# A nanobody against an arginine-rich helix of a LysR family regulator

An arginine on one of the target's helices is the landmark of this site, with a tyrosine, an asparagine and an aspartate of the starting nanobody gathered around it. The target is a LysR family transcriptional regulator from Pseudomonadota, possibly a single domain of it. All structures here are predicted, and the binding outcomes are computed from them, not measured.

Target sequence: MKPGESATETVLVDRERTIGFMGEAGRVYSTPSMVSDVEYACLRLIQKHLPEGQSSVGGHVAVDHLAPTPLGARVRISVTVTAVDGRRVTLDARVHDAIELVGSGTHVRHVVDIARQIRRIEDKSRRLAEGDV

Starting nanobody: QVQLQESGGGLVQPGGSLRLSCAASGSSISSYDMGWYRQDPGKGRELVALISSGGRTSYAGSVKGRFTISRDNAKNTVYLEMSSLKPEDTAVYYCNADKLKTWPISEEFWGQGTQVTVSS

Computed backbone of the complex, before any changes:
């Protein structure tokens, strides 16, 4: 995997991706949903370049939410690898609706061996259950 | 820096046994989690066995009951005892040393690998 690898995904702003604090007429693509959609787009792009038994985990995300997109509209999420340093992968994200750029940001993921990460998670779960500090 | 050197691979018949060794140099492995991985040509790397710095072990389901990982910190060496070997155990076996720094970042080192071939 090298800098310049990219992908674009189209996402429907369904009800679950909106927030209702301004009432039904005010339902728009929520910032948390944009962040989630950006993360999954980055995850899927990186996964195409990884052997079986590997994946990636998020370490940093920063997204500017630049414009609203109403319930029922579609957004395009474009992600690009901008740097690769060992296991560390840096990506750029751009999110558009049919009218304009509605989000932009940066995401950092780390390539991991799934089995090793599961062992680490299990070890931490055991420590939490036993009250270890 | 930790340098890792595997040995003990070779050709063996189904049902046979082998002992792999991983000799470390440069630094002590006592604070590292150690592991054995294997890889077939054209396939992804598969975790086989782990042993923590504290001695806790875990195994891939495909080798549980047949393989045993152990460590001897005084000799700076990790072992993989393999028994009841099957053709599907054929792979290059790699030793790995890993110490978590700041999750998910770790300091890790790899050996160059040793070939294990299980064939009639």
């Amino acid at each position: 995997m090298k800098p310049g690898e990219s992908a674009t995904e189209t996402v429907l702003v369904d009800r679950e991706r909106t927030i209702g604090f301004m009432g039904e007429a005010g339902r728009v693509y929520s910032t948390p949903s944009m962040v989630s959609d950006v993360e999954y787009a980055c995850l899927r792009l990186i996964q195409k370049h990884l052997p079986e038994g590997q994946s990636s985990v998020g370490g940093h995300v920063a997204v500017d939410h630049l414009a609203p997109t109403p319930l029922g509209a579609r957004v395009r999420i474009s992600v690009t690898v901008t740097a690769v340093d060992g296991r560390r992968v840096t990506l750029d994200a751009r999110v558009h609706d049919a009218i304009e750029l509605v989000g932009s940001g940066t995401h950092v993921r780390h390539v991991v061996d799934i089995a090793r990460q599961i062992r680490r998670i299990e070890d931490k779960s055991r420590r939490l259950a036993e009250g270890d500090v | 820096q930790v340098q890792l050197q595997e040995s003990g691979g070779g050709l063996v018949q189904p049902g046979g046994s082998l002992r792999l060794s991983c000799a470390a140099s440069g630094s002590s492995i006592s604070s590292y989690d150690m592991g054995w991985y294997r890889q077939d040509p054209g396939k992804g790397r598969e975790l086989v066995a782990l042993i923590s710095s504290g001695g806790r072990t875990s195994y891939a389901g495909s080798v549980k009951g047949r393989f045993t990982i152990s460590r001897d910190n005084a000799k700076n060496t990790v072992y993989l005892e393999m028994s009841s070997l099957k053709p599907e155990d054929t792979a290059v076996y790699y030793c790995n040393a890993d110490k978590l720094k700041t999750w998910p970042i770790s300091e890790e080192f790899w050996g160059q690998g040793t070939q294990v071939t299980v064939s009639s």

Numbering is sequential along each chain and follows no antibody scheme. The landmark is the target's R116, on a helix that also carries R119 and R120. Each trial alters the reference, the best design so far, and every substitution is in the binder.

## The ends of CDR3 and the edge of CDR2

Trial 1 makes two CDR3 substitutions, D to A at position 98 and T to S at position 102. As long as both are included, the binder is predicted to track the reference closely. D98 forms salt bridges with the target's R116 and R120, whereas alanine only grazes R116. Position 102 has no lasting contact either way. The bridges appear dispensable in this setting, and the reference is unchanged.

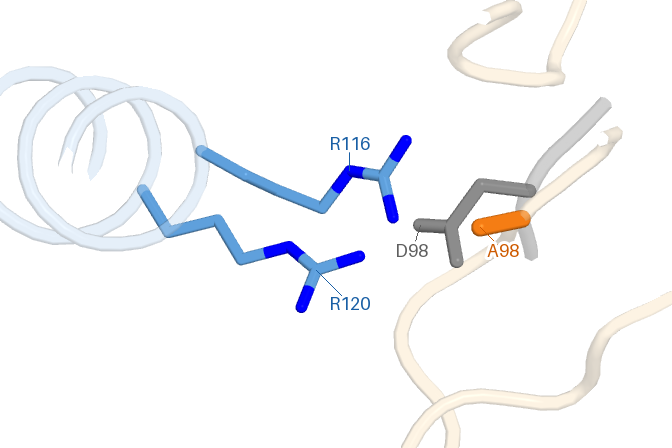
D to A at position 98 beside the target's R116 and R120, with the old side chain gray, the new one orange and target residues blue. Throughout, dashed lines are the polar contacts of just the one model drawn; some don't hold up in repeat predictions, and the text doesn't count them.

Trial 2 pairs S to L at position 52 with I to V at position 105. The predicted effect on binding is unfavorable. In the reference, S52 of CDR2 brushes the target's R119, and I105 of CDR3 rests against its H110. Valine may be too short for that contact, but the variant cannot be placed reliably, so the cause stays open.

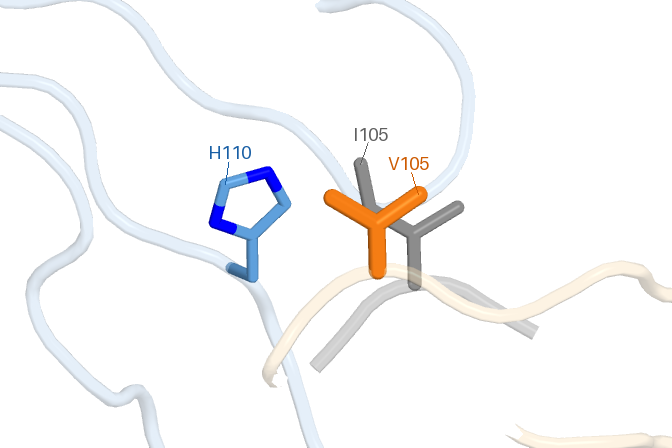
I to V at position 105, with the target's H110.

Trial 3 swaps in D to A at position 98 and E to Q at position 108, which is expected to leave a far weaker binder. No dependable complex emerges. The pair removes the acids that bridge to the target's R116 and R120 on one hand and R87 on the other. Since A98 is tolerated in trial 1, the likely cause is the loss of charge at 108, or of both charges together.

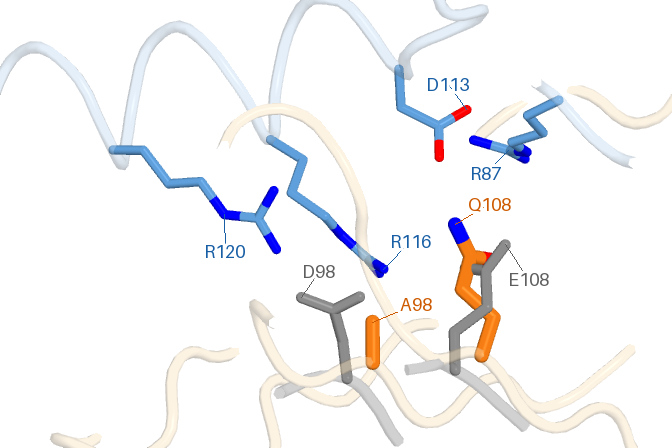
D to A at position 98 and E to Q at position 108, with the target's R87, D113, R116 and R120.

## The arginine face of the helix

Trial 4 introduces S to I at position 52 and N to M at position 96. With both included, the binder is predicted to outbind the reference. I52 lies against the target's R119, which serine hardly reaches, and M96 in CDR3 trades a hydrogen bond to R116 for packing. Arginine's hydrocarbon stem and flat tip can suit nonpolar neighbors, which may explain the gain, though neither substitution is isolated.

The binder also shifts. Its framework R45 gains a backbone hydrogen bond to the target's Q54, and its L47 settles against the target's D113 and R116. This design becomes the reference.

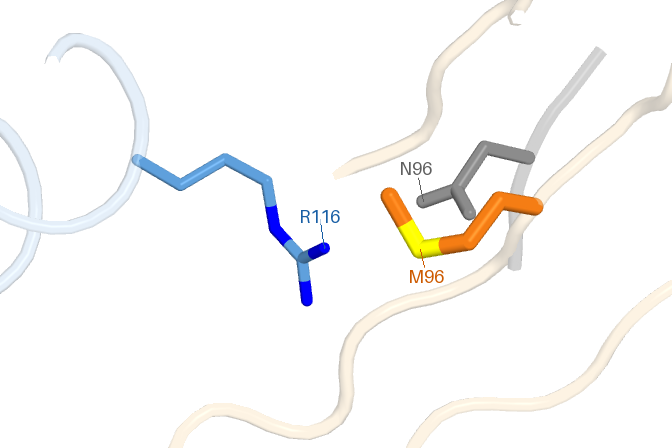
N to M at position 96, with the target's R116.

Trial 5 combines I to T at position 52 with D to E at position 98. The modelled effect is strongly unfavorable. T52 still meets the target's R119, and E98 keeps the bridges to R116 and R120. However, the framework contacts of R45 with the target's Q54, and of Y37 and L47 with its D113, disappear. The longer acid may keep its partners by displacing the binder.

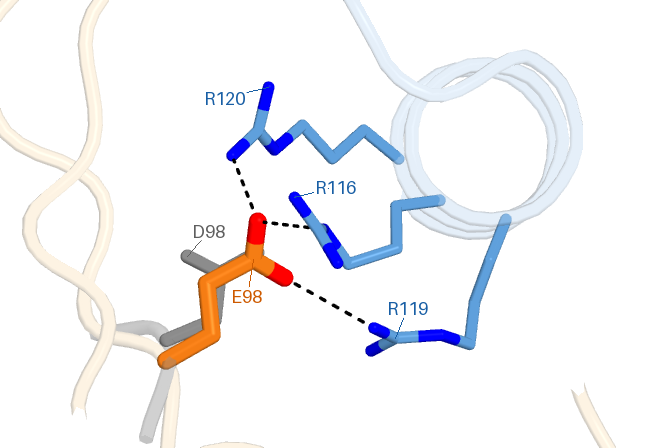
D to E at position 98, with the target's R116, R119 and R120.

Trial 6 swaps in D to E at position 98 and L to W at position 100, for a binder predicted to be much weaker. W100 lies against the target's R120, as leucine does, but E98 bridges only to R116. The binder moves, its D33 in CDR1 loses a salt bridge to the target's R119, and the framework contacts with Q54 and D113 suffer again. The overlap with trial 5 casts suspicion on E98.

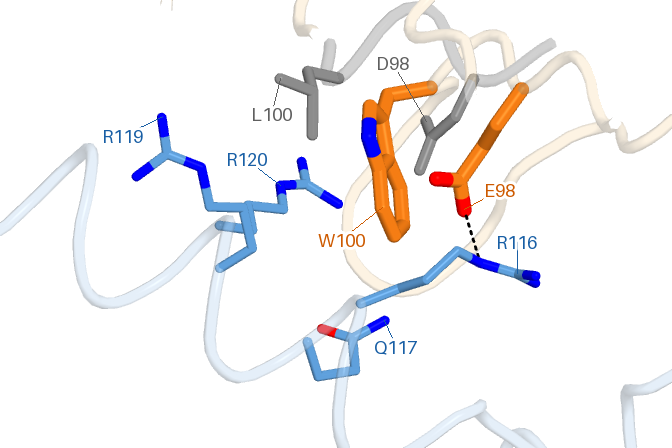
D to E at position 98 and L to W at position 100, with the target's R116, Q117, R119 and R120.

Trial 7 makes I to M at position 52 and S to R at position 106. As long as these are present, the binder is expected to underperform the reference. M52 reaches beyond the target's R119 to R120 and D123. In CDR3, however, S106's hydrogen bonds to the target's R116 and R120 give way to a positive charge near R120. Repulsion plausibly contributes to both the setback and the accompanying shift in pose.

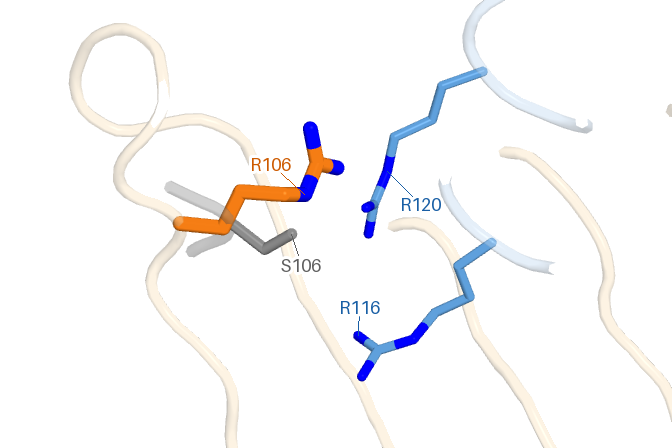
S to R at position 106, with the target's R116 and R120.

Trial 8 takes I to L at position 52 and S to Y at position 53. The computed effect is highly unfavorable. Both reference residues face the target's R119, isoleucine closely and serine lightly. Tyrosine may crowd this spot, or leucine, also present in trial 2, may fit poorly. The variant has no trustworthy pose to settle the question.

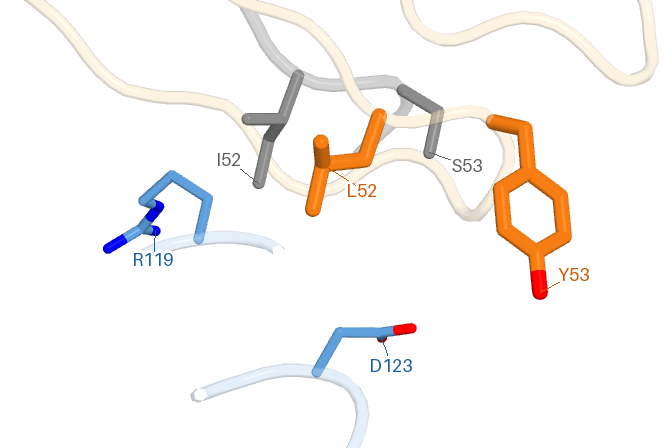
I to L at position 52 and S to Y at position 53, with the target's R119 and D123.

Trial 9 swaps in I to D at position 52 and M to K at position 96, leaving a far weaker binder by prediction. Charges replace the nonpolar groups that lie against the target's R119 and R116, and the pose becomes uncertain. Lysine would probably repel R116, while aspartate, despite its complementary charge, gives up isoleucine's packing surface.

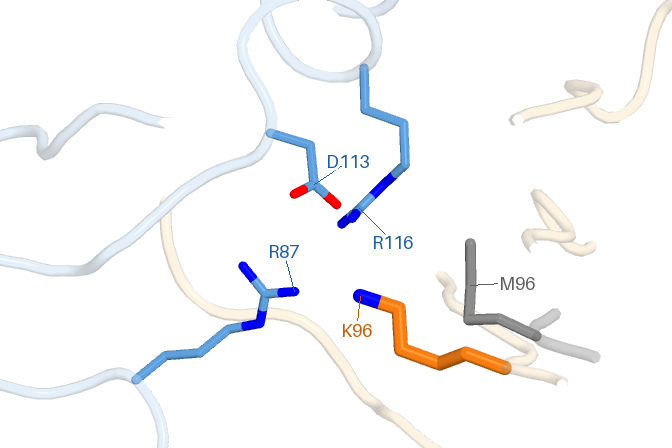
M to K at position 96, with the target's R87, D113 and R116.

Trial 10 introduces R to W at position 56 and E to D at position 108. With this pair, the binder is predicted to fall far below the reference, and it has no reliable placement. In the reference, R56 of CDR2 forms a salt bridge with the target's E122, and E108 spans the target's R87 and R116. Tryptophan cannot make the first bridge, and aspartate may be too short for the others.

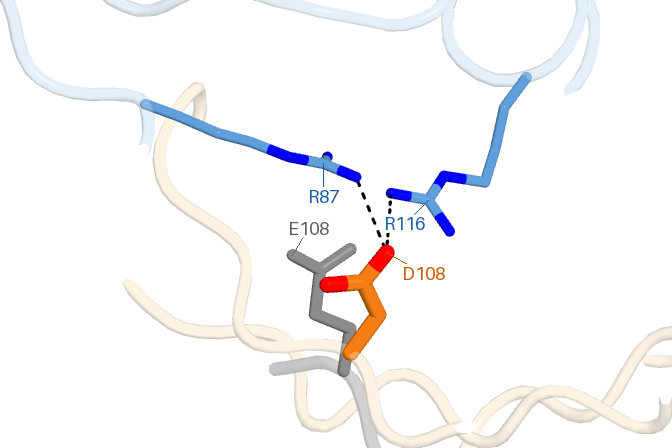
E to D at position 108, with the target's R87 and R116.

## The middle of CDR3 and its neighbors

Trial 11 pairs I to V at position 52 with P to D at position 104. The predicted effect is very unfavorable. V52 keeps the contact with the target's R119, but D104 abandons proline's seat against the target's V57 and H110. The binder's W103, I105 and S106 lose contacts too, suggesting that proline's rigid ring organizes this stretch of the loop.

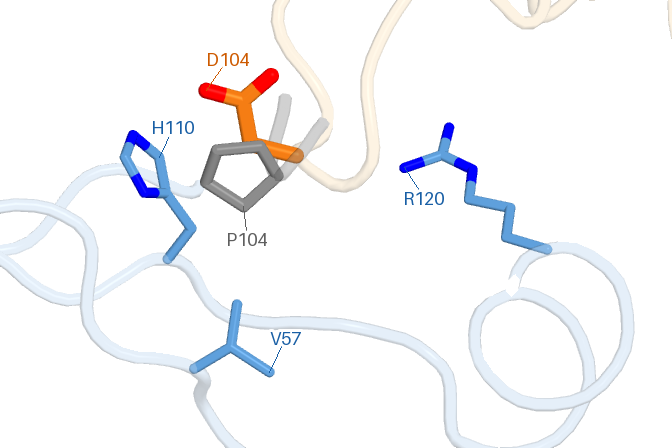
P to D at position 104, with the target's V57, H110 and R120.

Trial 12 swaps in S to F at position 58 and P to Q at position 104, which is expected to weaken binding greatly. S58 of CDR2 only skims the target's A115, and whether phenylalanine fits there is unknown because the variant cannot be positioned with confidence. A flexible polar residue again replaces proline, consistent with a need for the ring at 104.

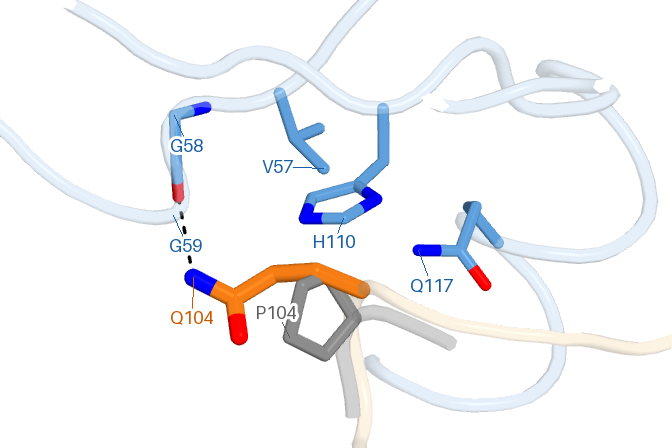
P to Q at position 104, with the target's V57, G58, G59, H110 and Q117.

Trial 13 makes D to E at position 98 and L to V at position 100. With both included, the binder is predicted to trail the reference by a wide margin. V100 still touches the target's R120, and E98 keeps both salt bridges but no longer packs against R116. The binder's D33, R45 and L47 lose the same contacts as in trial 6, again suggesting that glutamate's extra length unseats it.

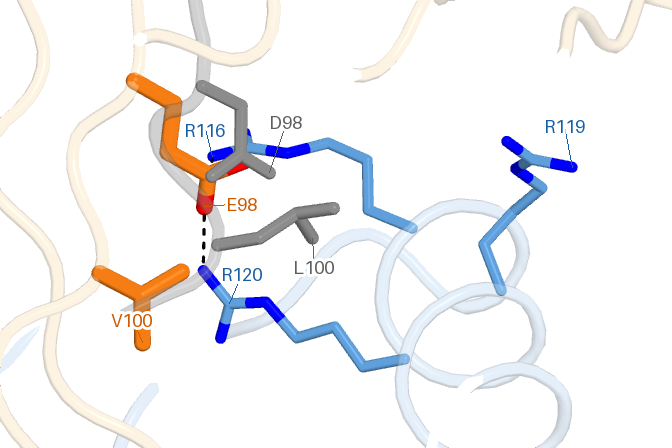
D to E at position 98 and L to V at position 100, with the target's R116, R119 and R120.

Trial 14 combines S to F at position 53 with W to L at position 103. The modelled effect is sharply unfavorable. F53, like serine, makes only glancing contact with the target's R119. W103 covers the target's Q117, R120 and I121, whereas leucine scarcely reaches R120, and the binder's L100 and S106 also lose contacts. The missing aromatic surface is the likelier cause.

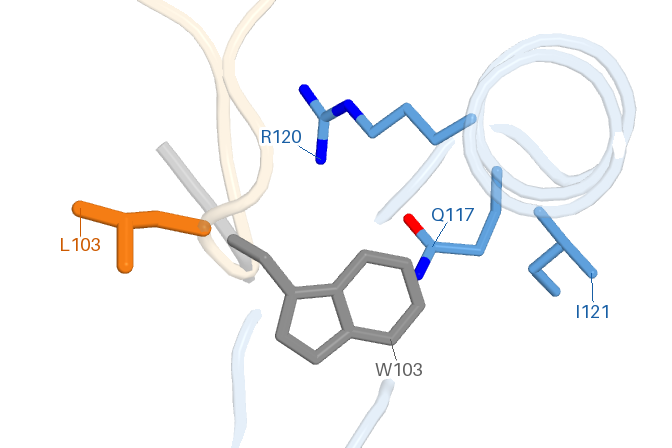
W to L at position 103, with the target's Q117, R120 and I121.

## The rim of the site

Trial 15 swaps in L to W at position 100 and K to R at position 101, giving a binder predicted to be stronger. Where leucine meets only the target's R120, W100 spreads across R119, R120 and D123 and makes a backbone hydrogen bond to R120. K101 just brushes R120, but R101 forms a salt bridge with the target's D123 and lies along R127, despite the like charges of R126 and R127.

The wider coverage seems to outweigh the loss of D98's bridge to the target's R120. Credit belongs to the pair, since W100 fares poorly alongside E98 in trial 6. This design becomes the reference.

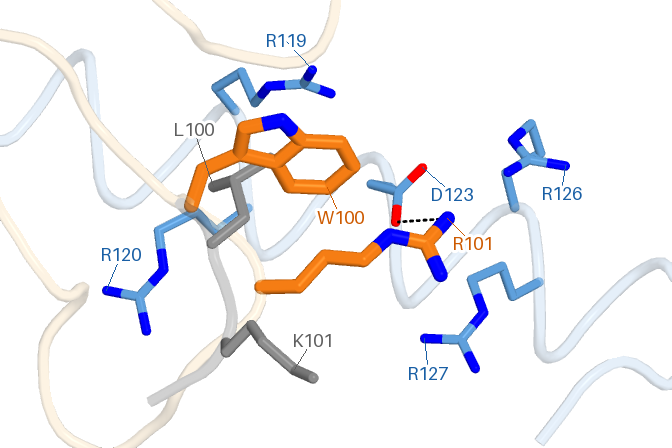
L to W at position 100 and K to R at position 101, with the target's R119, R120, D123, R126 and R127.

Trial 16 introduces two CDR2 substitutions, G to S at position 54 and S to N at position 58. With these, the binder is expected to stay about level with the reference. Position 54 has no persistent contact, and N58 skims the target's A115 just as serine does. Both seem peripheral, and the reference stands.

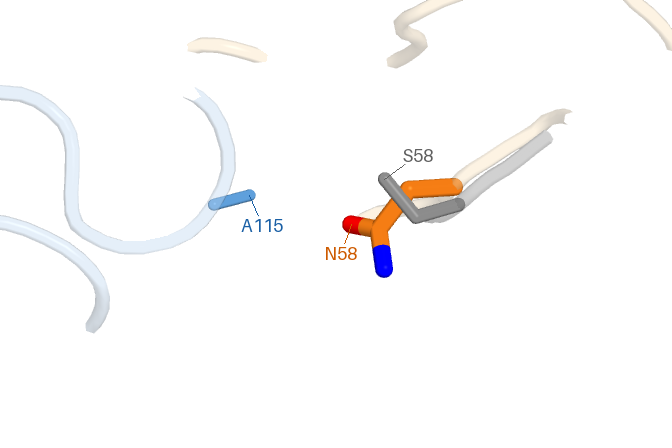
S to N at position 58, with the target's A115.

Trial 17 applies I to T at position 52 and D to E at position 98 to the updated reference. The predicted effect is strongly unfavorable. T52 stays against the target's R119, and E98 bridges to R116 without packing against it. The pose shifts, and the binder's D33, R45 and L47 lose their contacts with the target's R119, Q54 and D113, respectively. The extended CDR3 contacts apparently cannot rescue this pair.

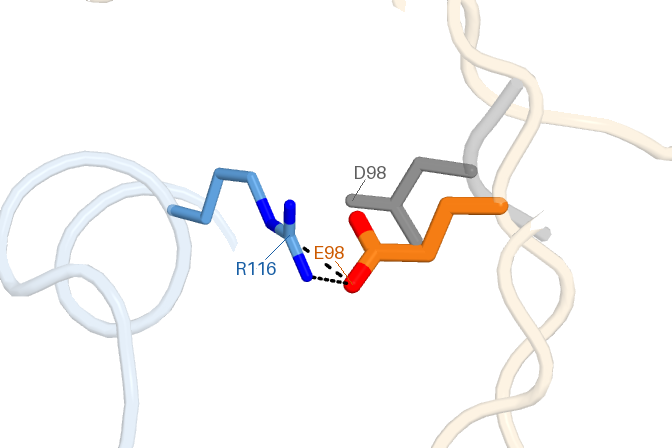
D to E at position 98, with the target's R116.

## The interface as a whole

The best design is that of trial 15, which carries I52, M96, W100 and R101. It is predicted to bind far better than the start, with moderate confidence in the modelled interface.

Final nanobody: QVQLQESGGGLVQPGGSLRLSCAASGSSISSYDMGWYRQDPGKGRELVALIISGGRTSYAGSVKGRFTISRDNAKNTVYLEMSSLKPEDTAVYYCMADKWRTWPISEEFWGQGTQVTVSS

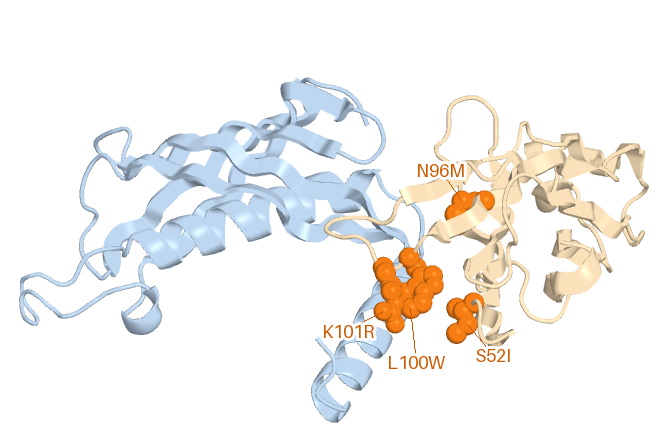
The whole final complex, with the target pale blue, the binder pale orange and the side chains that differ from the start as orange spheres.

The predictions favor a binder that covers the target's arginines with nonpolar surface: I52 against R119, M96 against R116, and W100 and W103 against R120. Polar partners complete the fit, with the binder's D33 at R119, small S106 at R116, and E108 reaching R87 and R116. Positive side chains suit the acidic rim, where the binder's R56 meets E122 and its R101 meets D123. P104 and I105 hold the loop against the target's H110, while the framework rests on its Q54 and D113.

Because the substitutions come in pairs, individual preferences remain inferences. The predictions argue against glutamate at 98, positive charge at 96 or 106, a shorter or neutral residue at 108, and the loss of W103 or P104. They favor keeping isoleucine at 52 and serine at 53, and leave room for small polar changes at 54 and 58.